Side-chain substitutions in a minibinder against a DNA repair methyltransferase

The starting design is a 69-residue minibinder that lays its second helix against a largely helical surface of methylated-DNA--[protein]-cysteine S-methyltransferase from Mycetocola. All structures and binding outcomes described here are computer predictions, not measurements.

Target sequence: MLASAAGVVRLTFAEAGGTSGALAHLAAGLRIAPERSRAHVGLALEQLREYIAHQRRRFDLPIDLGPFGLYHREVLGFLPRLRYGHTVSYGEVASATGRPLAMRAVGAACALNPVPIIFPCHRVIHADGSLGGHIAGTWVKHALLTHEGVFDE

Starting binder sequence: SKELKKKKKSYLKALKKSFKELKKEYGDDDDFEDLKKKYKNLDIEFAKRMFGLNISEEEFDKGVGFNEN

Backbone model:
């Protein structure tokens, strides 16, 4: 388990209903290996700062997806292959992960993404161009896509 | 604007909860103050660049409760 963007994850879950679900995921991840979790937190904070500053487009972090089922892990593990500043549809992800009819399962995997931004679920949208949902809420998804240059600057 | 002030207050309120949990997990570590500063710097920068929320260090400390002891 890897620490996510503390600010993004914290704000996201507060906006999405006032739960501390992202904090619970962060705390669980930080407990797996205290020394390892501390080093992973440091690496994640550094890389997230670089992403925010437009100095990083890809993350190089160890991620532990141990609690998820097989297809859920396949979807989440596929997300880092999505290109910065580009979007794909839920159907395209379903096809690329070998289950072309499983768009709802792709959506479920994105909704439970433990490391938003790092695993870029914000780049998955509906085929008609509408954003769909995001673990952080739609306005955060729009802000992330704007940051990456998907929309006009 | 009023919308930005409401988002700032909501953001800081969520961060206050998050820092309480961070303190529970790492509060006894020798480098906790350094960890706390790294999160604070990221949270301020993220708010500014991603949401257009300008949060001063004083507003941050007051909002998350760093000045309440």
């Amino acid at each position: 388990m890897l620490a996510s963007a503390a600010g993004v994850v914290r704000l996201t879950f507060a906006e999405a209903g006032g739960t501390s679900g992202a904090l619970a995921h962060l705390a669980a991840g930080l407990r797996i290996a205290p020394e390892r979790s501390r080093a992973h937190v440091g690496l994640a904070l550094e890389q997230l700062r670089e992403y925010i500053a437009h100095q990083r487009r890809r993350f190089d972090l160890p991620i532990d997806l141990g609690p998820f089922g097989l297809y859920h892990r396949e979807v989440l593990g596929f997300l880092p292959r999505l290109r910065y500043g580009h979007t794909v549809s839920y159907g395209e992800v379903a096809s690329a992960t070998g289950r072309p009819l499983a768009m709802r399962a792709v959506g479920a995997a994105c909704a439970l993404n433990p490391v938003p931004i790092i695993f870029p679920c914000h780049r998955v949208i509906h085929a008609d161009g509408s954003l769909g949902g995001h673990i952080a809420g739609t306005w955060v998804k729009h802000a992330l896509l704007t940051h990456e240059g998907v929309f006009d600057e | 604007s009023k919308e930005l002030k409401k988002k700032k207050k909501s953001y800081l309120k969520a961060l206050k909860k998050s820092f309480k949990e961070l303190k529970k997990e790492y509060g006894d570590d020798d480098d906790f103050e350094d960890l706390k500063k790294k999160y604070k710097n990221l949270d301020i920068e993220f708010a500014k660049r991603m949401f257009g929320l300008n949060i001063s260090e004083e507003e941050f400390d007051k909002g998350v409760g760093f000045n309440e002891n």

Along that helix, binder Tyr39 rests on target Val41 and Leu45. Binder Leu42, Glu45, Phe46 and Arg49 gather around target Ile52, while binder Met50 and Phe51 cover the stretch from target Trp139 to His147. In the preceding loop, binder Asp29 and Asp31 form salt bridges with target Arg38. Each step alters the best binder so far, called the reference, and is compared with it.

The first step, A14S/L42Q, greatly weakens predicted binding. In the reference, binder Leu42 lies against target Leu48, Arg49 and Ile52, while binder Ala14 only grazes target Ala14. The variant cannot be placed reliably. A polar amide on that largely nonpolar patch is a plausible cause, although the serine may contribute.

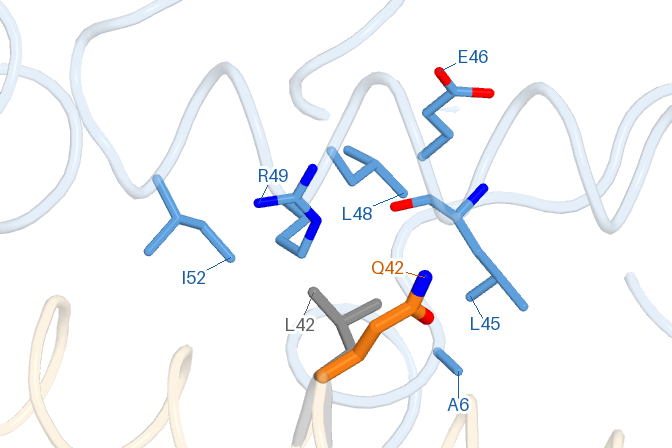
L42Q overlaid on the reference pose near target Leu48, Arg49 and Ile52, with the old side chain gray, the new one orange and target residues blue. In every panel, a dashed line is a polar contact in that particular model; the description keeps to bonds found in a majority of the models.

The E45W/R49I variant is predicted to lose much of its affinity. Both original side chains touch target Ile52, and binder Arg49 also reaches target Ala53. The replacements are more hydrophobic, yet no dependable pose results. A bulky indole or a branched isoleucine may fit poorly where flexible, charged chains lay.

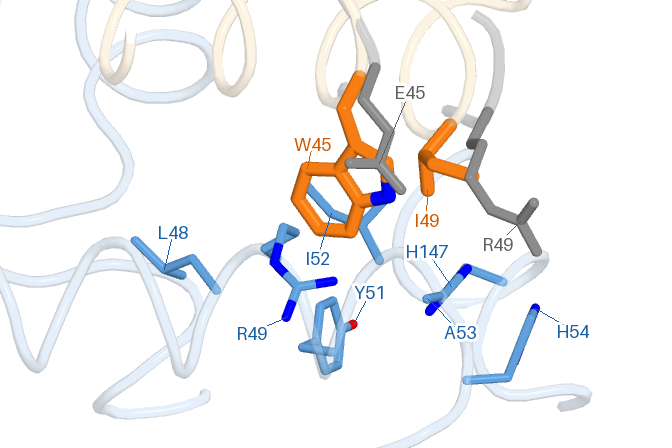
E45W/R49I overlaid on the reference pose near target Ile52 and Ala53.

Computed affinity after F46H stands far below that of the reference. Binder Phe46 sits against target Ile52 and Ile117, and with histidine the binder's position becomes uncertain. Since this substitution comes alone, the loss belongs to it. The smaller, more polar ring is probably a poor partner for these aliphatic side chains.

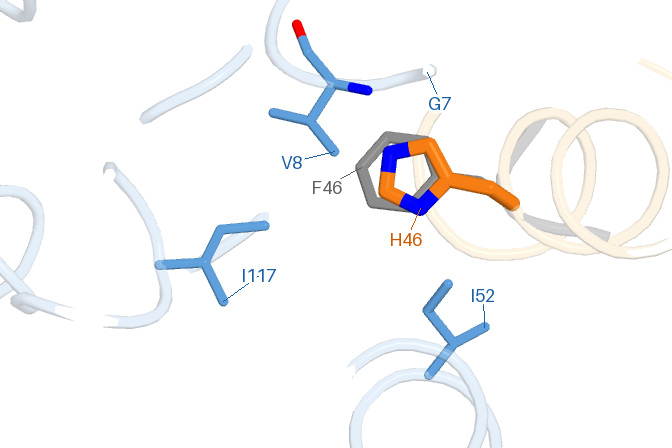
F46H overlaid on the reference pose beside target Ile52 and Ile117.

When D29M/F51V is introduced, predicted binding is weakened. Methionine cannot keep the salt bridge from binder Asp29 to target Arg38, and valine has less reach than Phe51, which touches target Trp139, Val140 and Ala143. With no trustworthy pose and both changes present, the cause remains open.

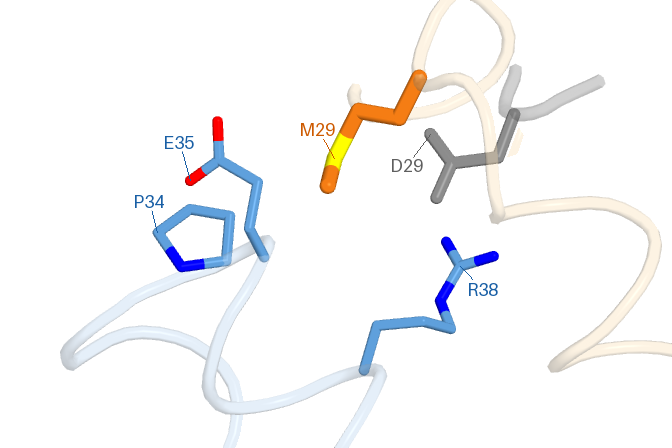
D29M overlaid on the reference pose near target Arg38.

The consequence of L22V/D43N is roughly preserved binding in the model. Neither binder position touches the target consistently, before or after. The binder shifts, and its Tyr39 leaves target Val41 and Leu45 without evident cost. With nothing gained, the reference is retained.

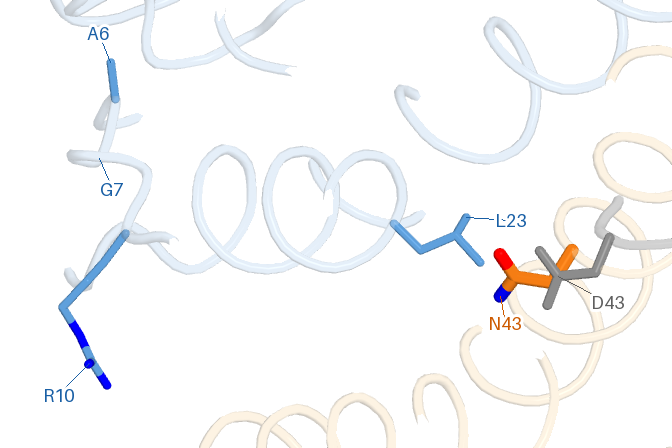
D43N, with target Ala6, Gly7, Arg10 and Leu23.

The Y11N/L42Q variant suffers a large loss of predicted affinity and has no well-defined pose. Binder Tyr11 has no stable target contact in the reference, whereas Leu42 is again taken from target Leu48, Arg49 and Ile52. The recurrence strengthens the suspicion that position 42 needs a hydrophobic side chain, though L42Q is never tested alone.

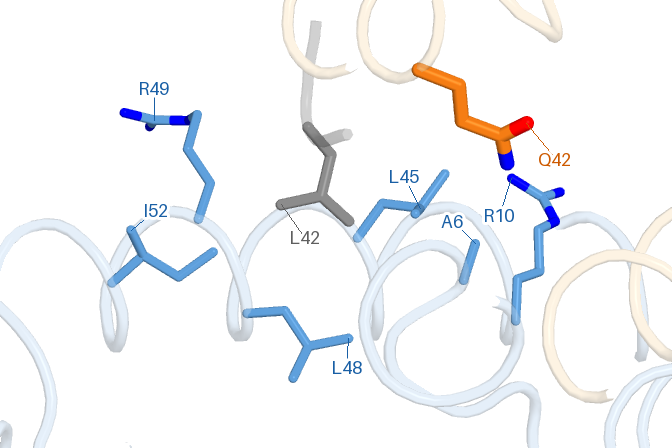
L42Q from Y11N/L42Q, overlaid on the reference pose near target Leu48, Arg49 and Ile52.

Predicted affinity after Y11S/L15W falls well short of the reference. Neither original residue, both in the binder's first helix, holds a steady target contact, and the variant has no reliable placement, so contacts do not explain the loss. Such large changes in size could disturb the binder's own packing.

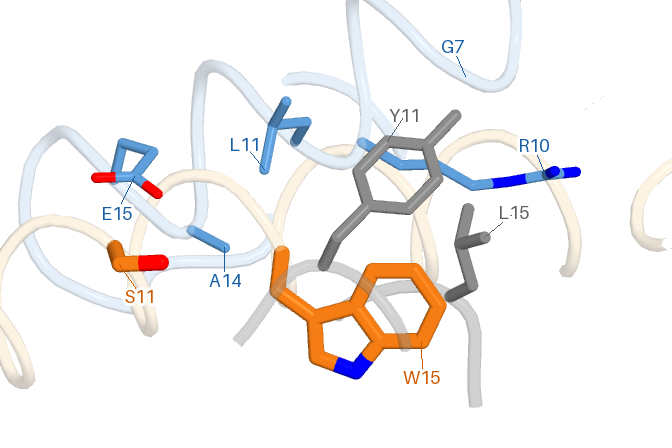
Y11S/L15W overlaid on the reference pose near target Gly7, Arg10 and Leu11.

Introducing F51L improves predicted binding. Where phenylalanine touched target Trp139, Val140 and Ala143, leucine keeps only Trp139, but the binder moves and its Lys7 now meets that tryptophan too. A smaller side chain that is still hydrophobic may let the binder settle more comfortably. This variant becomes the reference.

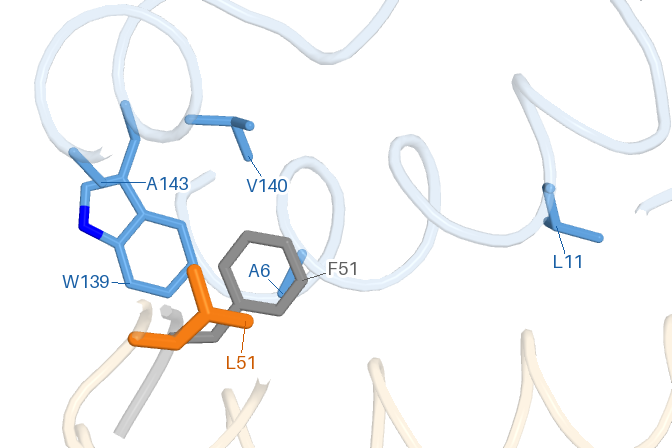
F51L beside target Trp139, Val140 and Ala143.

The next step, L51Y, weakens computed binding. Tyrosine keeps the contact with target Trp139 and adds target Leu26, but the pose changes and binder Lys7 loses Trp139. Leucine has now outperformed both aromatic residues, which suggests that a ring is too bulky or rigid here. Leu51 stays.

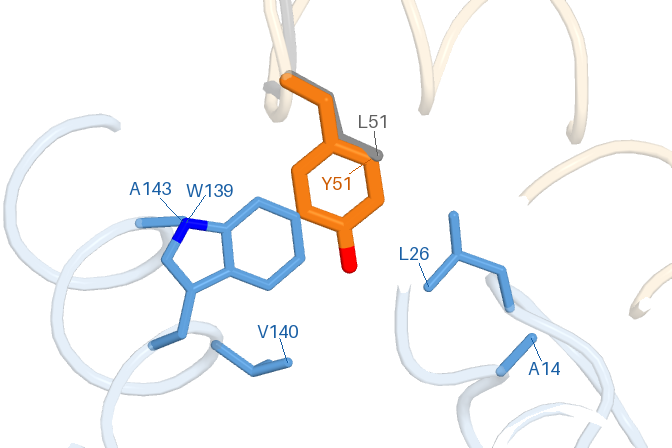
L51Y near target Leu26 and Trp139, with the old binder overlaid on the new pose.

The F19H/L51A variant is expected to lose affinity heavily. Alanine removes most of the side chain that meets target Trp139. Binder Phe19 has no regular target contact, but may support the binder's fold in a way histidine cannot. No credible pose emerges, and the two effects cannot be separated here.

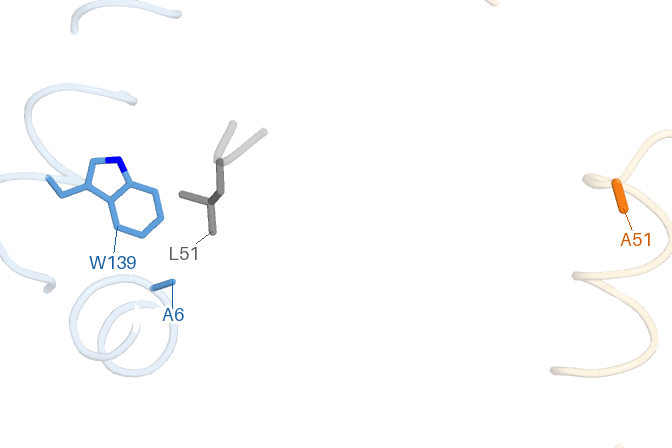
L51A overlaid on the reference pose near target Ala6 and Trp139.

Modelled affinity after K17A/S18A stands above that of the reference. Binder Lys17 gives up a salt bridge to target Glu15, and in the shifted pose neither alanine has a steady target contact, so direct contacts do not account for the gain. Alanine favors helix formation, especially relative to serine, and may steady the first helix. Both substitutions are carried forward.

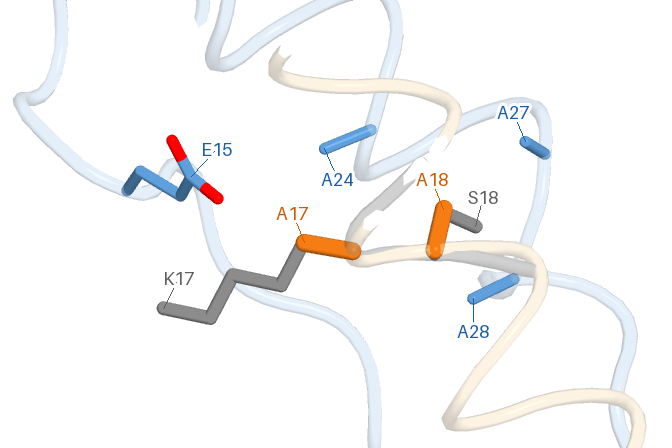
K17A/S18A near target Glu15, Ala24, Ala27 and Ala28, with the old binder overlaid on the new pose.

With K7E/L22Q introduced, predicted binding is sharply weakened and the pose becomes uncertain. Binder Lys7 lay against target Trp139, and glutamate is shorter and oppositely charged, a less natural partner for an indole ring. Binder Leu22 has no lasting target contact, but polar glutamine might disturb the fold where nonpolar valine was tolerated. Either could be responsible.

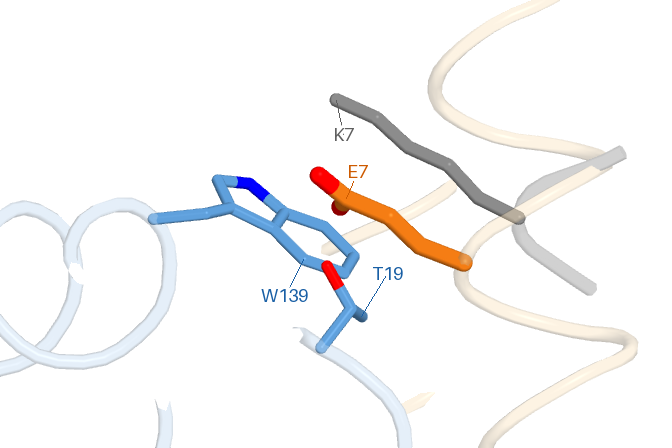
K7E overlaid on the reference pose near target Thr19 and Trp139.

The consequence of Y26F is weaker predicted binding. Binder Tyr26, in the first helix, rests on target Val41, whereas phenylalanine meets target Arg31 and Ile32 in an altered pose. Only a hydroxyl is removed, so that group may help position the ring, although no particular hydrogen bond is identified. Tyr26 is kept.

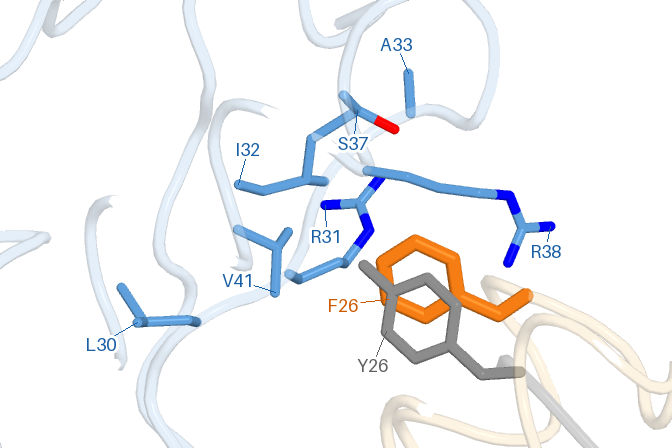
Y26F, with target Arg31, Ile32, Arg38 and Val41.

The K38Q/M50V variant makes a large gain in predicted affinity. Binder Lys38 only brushed target Leu45, and glutamine lies properly against it. Val50 keeps methionine's contacts with target Leu144 and His147 and adds Ile52 and Ala143. As the pose adjusts, binder Leu51 also reaches target Val140. An uncharged residue at 38 and a compact one at 50 may allow a closer fit, though neither can be credited alone. The pair enters the reference.

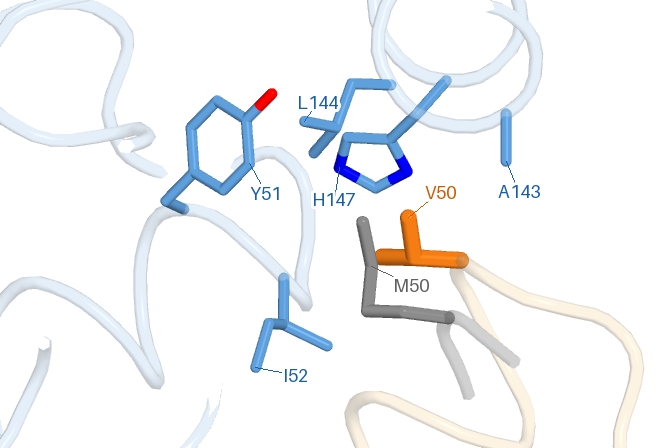
M50V among target Ile52, Ala143, Leu144 and His147.

Predicted affinity after K7R/Q38M is about level with the reference. The binder moves, but Arg7 still meets target Trp139 and Met38 still meets target Leu45. Arginine preserves a long, positive side chain and methionine a flexible, uncharged one, which may explain the tolerance. Neither is adopted.

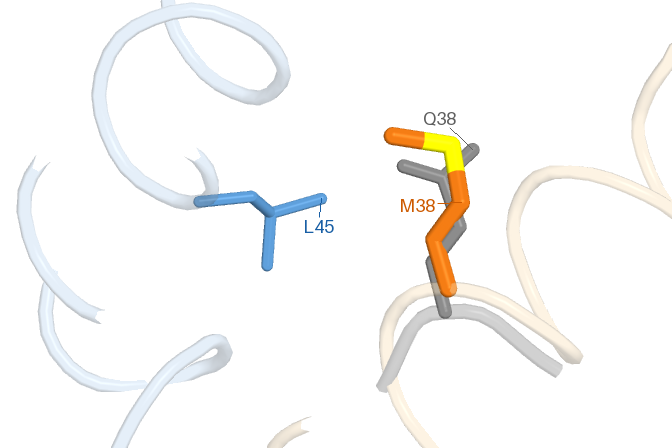
Q38M beside target Leu45.

When F46M is introduced, computed binding is essentially unchanged. By now binder Phe46 touches target Val8 and Leu144 as well as Ile52 and Ile117. Methionine keeps the isoleucines and trades the others for target Leu30, while binder Val50 slips off target Ala143. Set beside the histidine result, this suggests that the site needs nonpolar bulk more than a ring. Phe46 remains.

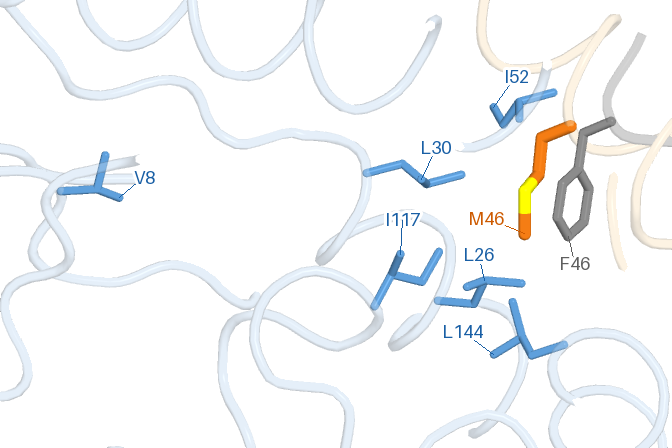
F46M among target Val8, Leu30, Ile52, Ile117 and Leu144.

The substitution L51A, now on its own, weakens predicted binding. Alanine still touches target Trp139 in a shifted pose but loses the contact that leucine made with target Val140. Position 51 thus appears to prefer an intermediate size, with alanine too short and the aromatic rings too large. The reference stands.

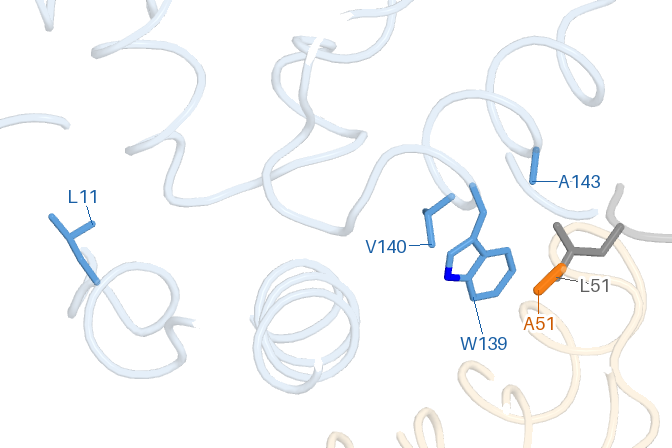
L51A near target Trp139 and Val140.

The best design overall carries K17A/S18A/K38Q/M50V/F51L. It is predicted to bind far better than the starting design, and its interface is modelled with confidence.

Final binder sequence: SKELKKKKKSYLKALKAAFKELKKEYGDDDDFEDLKKQYKNLDIEFAKRVLGLNISEEEFDKGVGFNEN

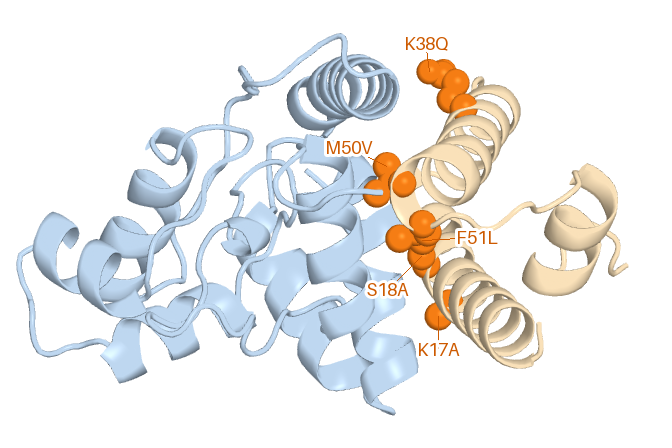
The whole final complex, with the target pale blue, the binder pale orange and side chains that differ from the start as orange spheres.

For this target, the predictions favor a binder whose second helix covers the hydrophobic surface around target Ile52. Binder position 46 needs a sizeable nonpolar side chain, phenylalanine or methionine, against target Ile52 and Ile117. Leucine at 42 suits target Leu48 and Ile52. Valine at 50 fits among target Ile52, Ala143, Leu144 and His147, and glutamine or methionine at 38 covers target Leu45, although these are tested only in pairs. At 51, leucine is the preferred partner for target Trp139 and Val140.

Around this center, the favored design has lysine or arginine at 7 against target Trp139, tyrosines at 26 and 39 against target Val41, and Asp31 paired with target Arg38. Its alanines at 17 and 18 lie in a first helix that also meets the target, with binder Tyr11 and Ala14 on target Leu11, binder Leu15 on target Gly7 and binder Ala18 on target Arg10.

The predictions argue most directly against histidine at 46, an aromatic residue or alanine at 51, and removal of the Tyr26 hydroxyl. Paired substitutions also counsel against glutamine at 42, glutamate at 7, rigid hydrophobic replacements at 45 and 49, and drastic changes to the first helix's hydrophobic residues. The modelled interface rewards nonpolar side chains of the right size, rather than added hydrophobicity alone.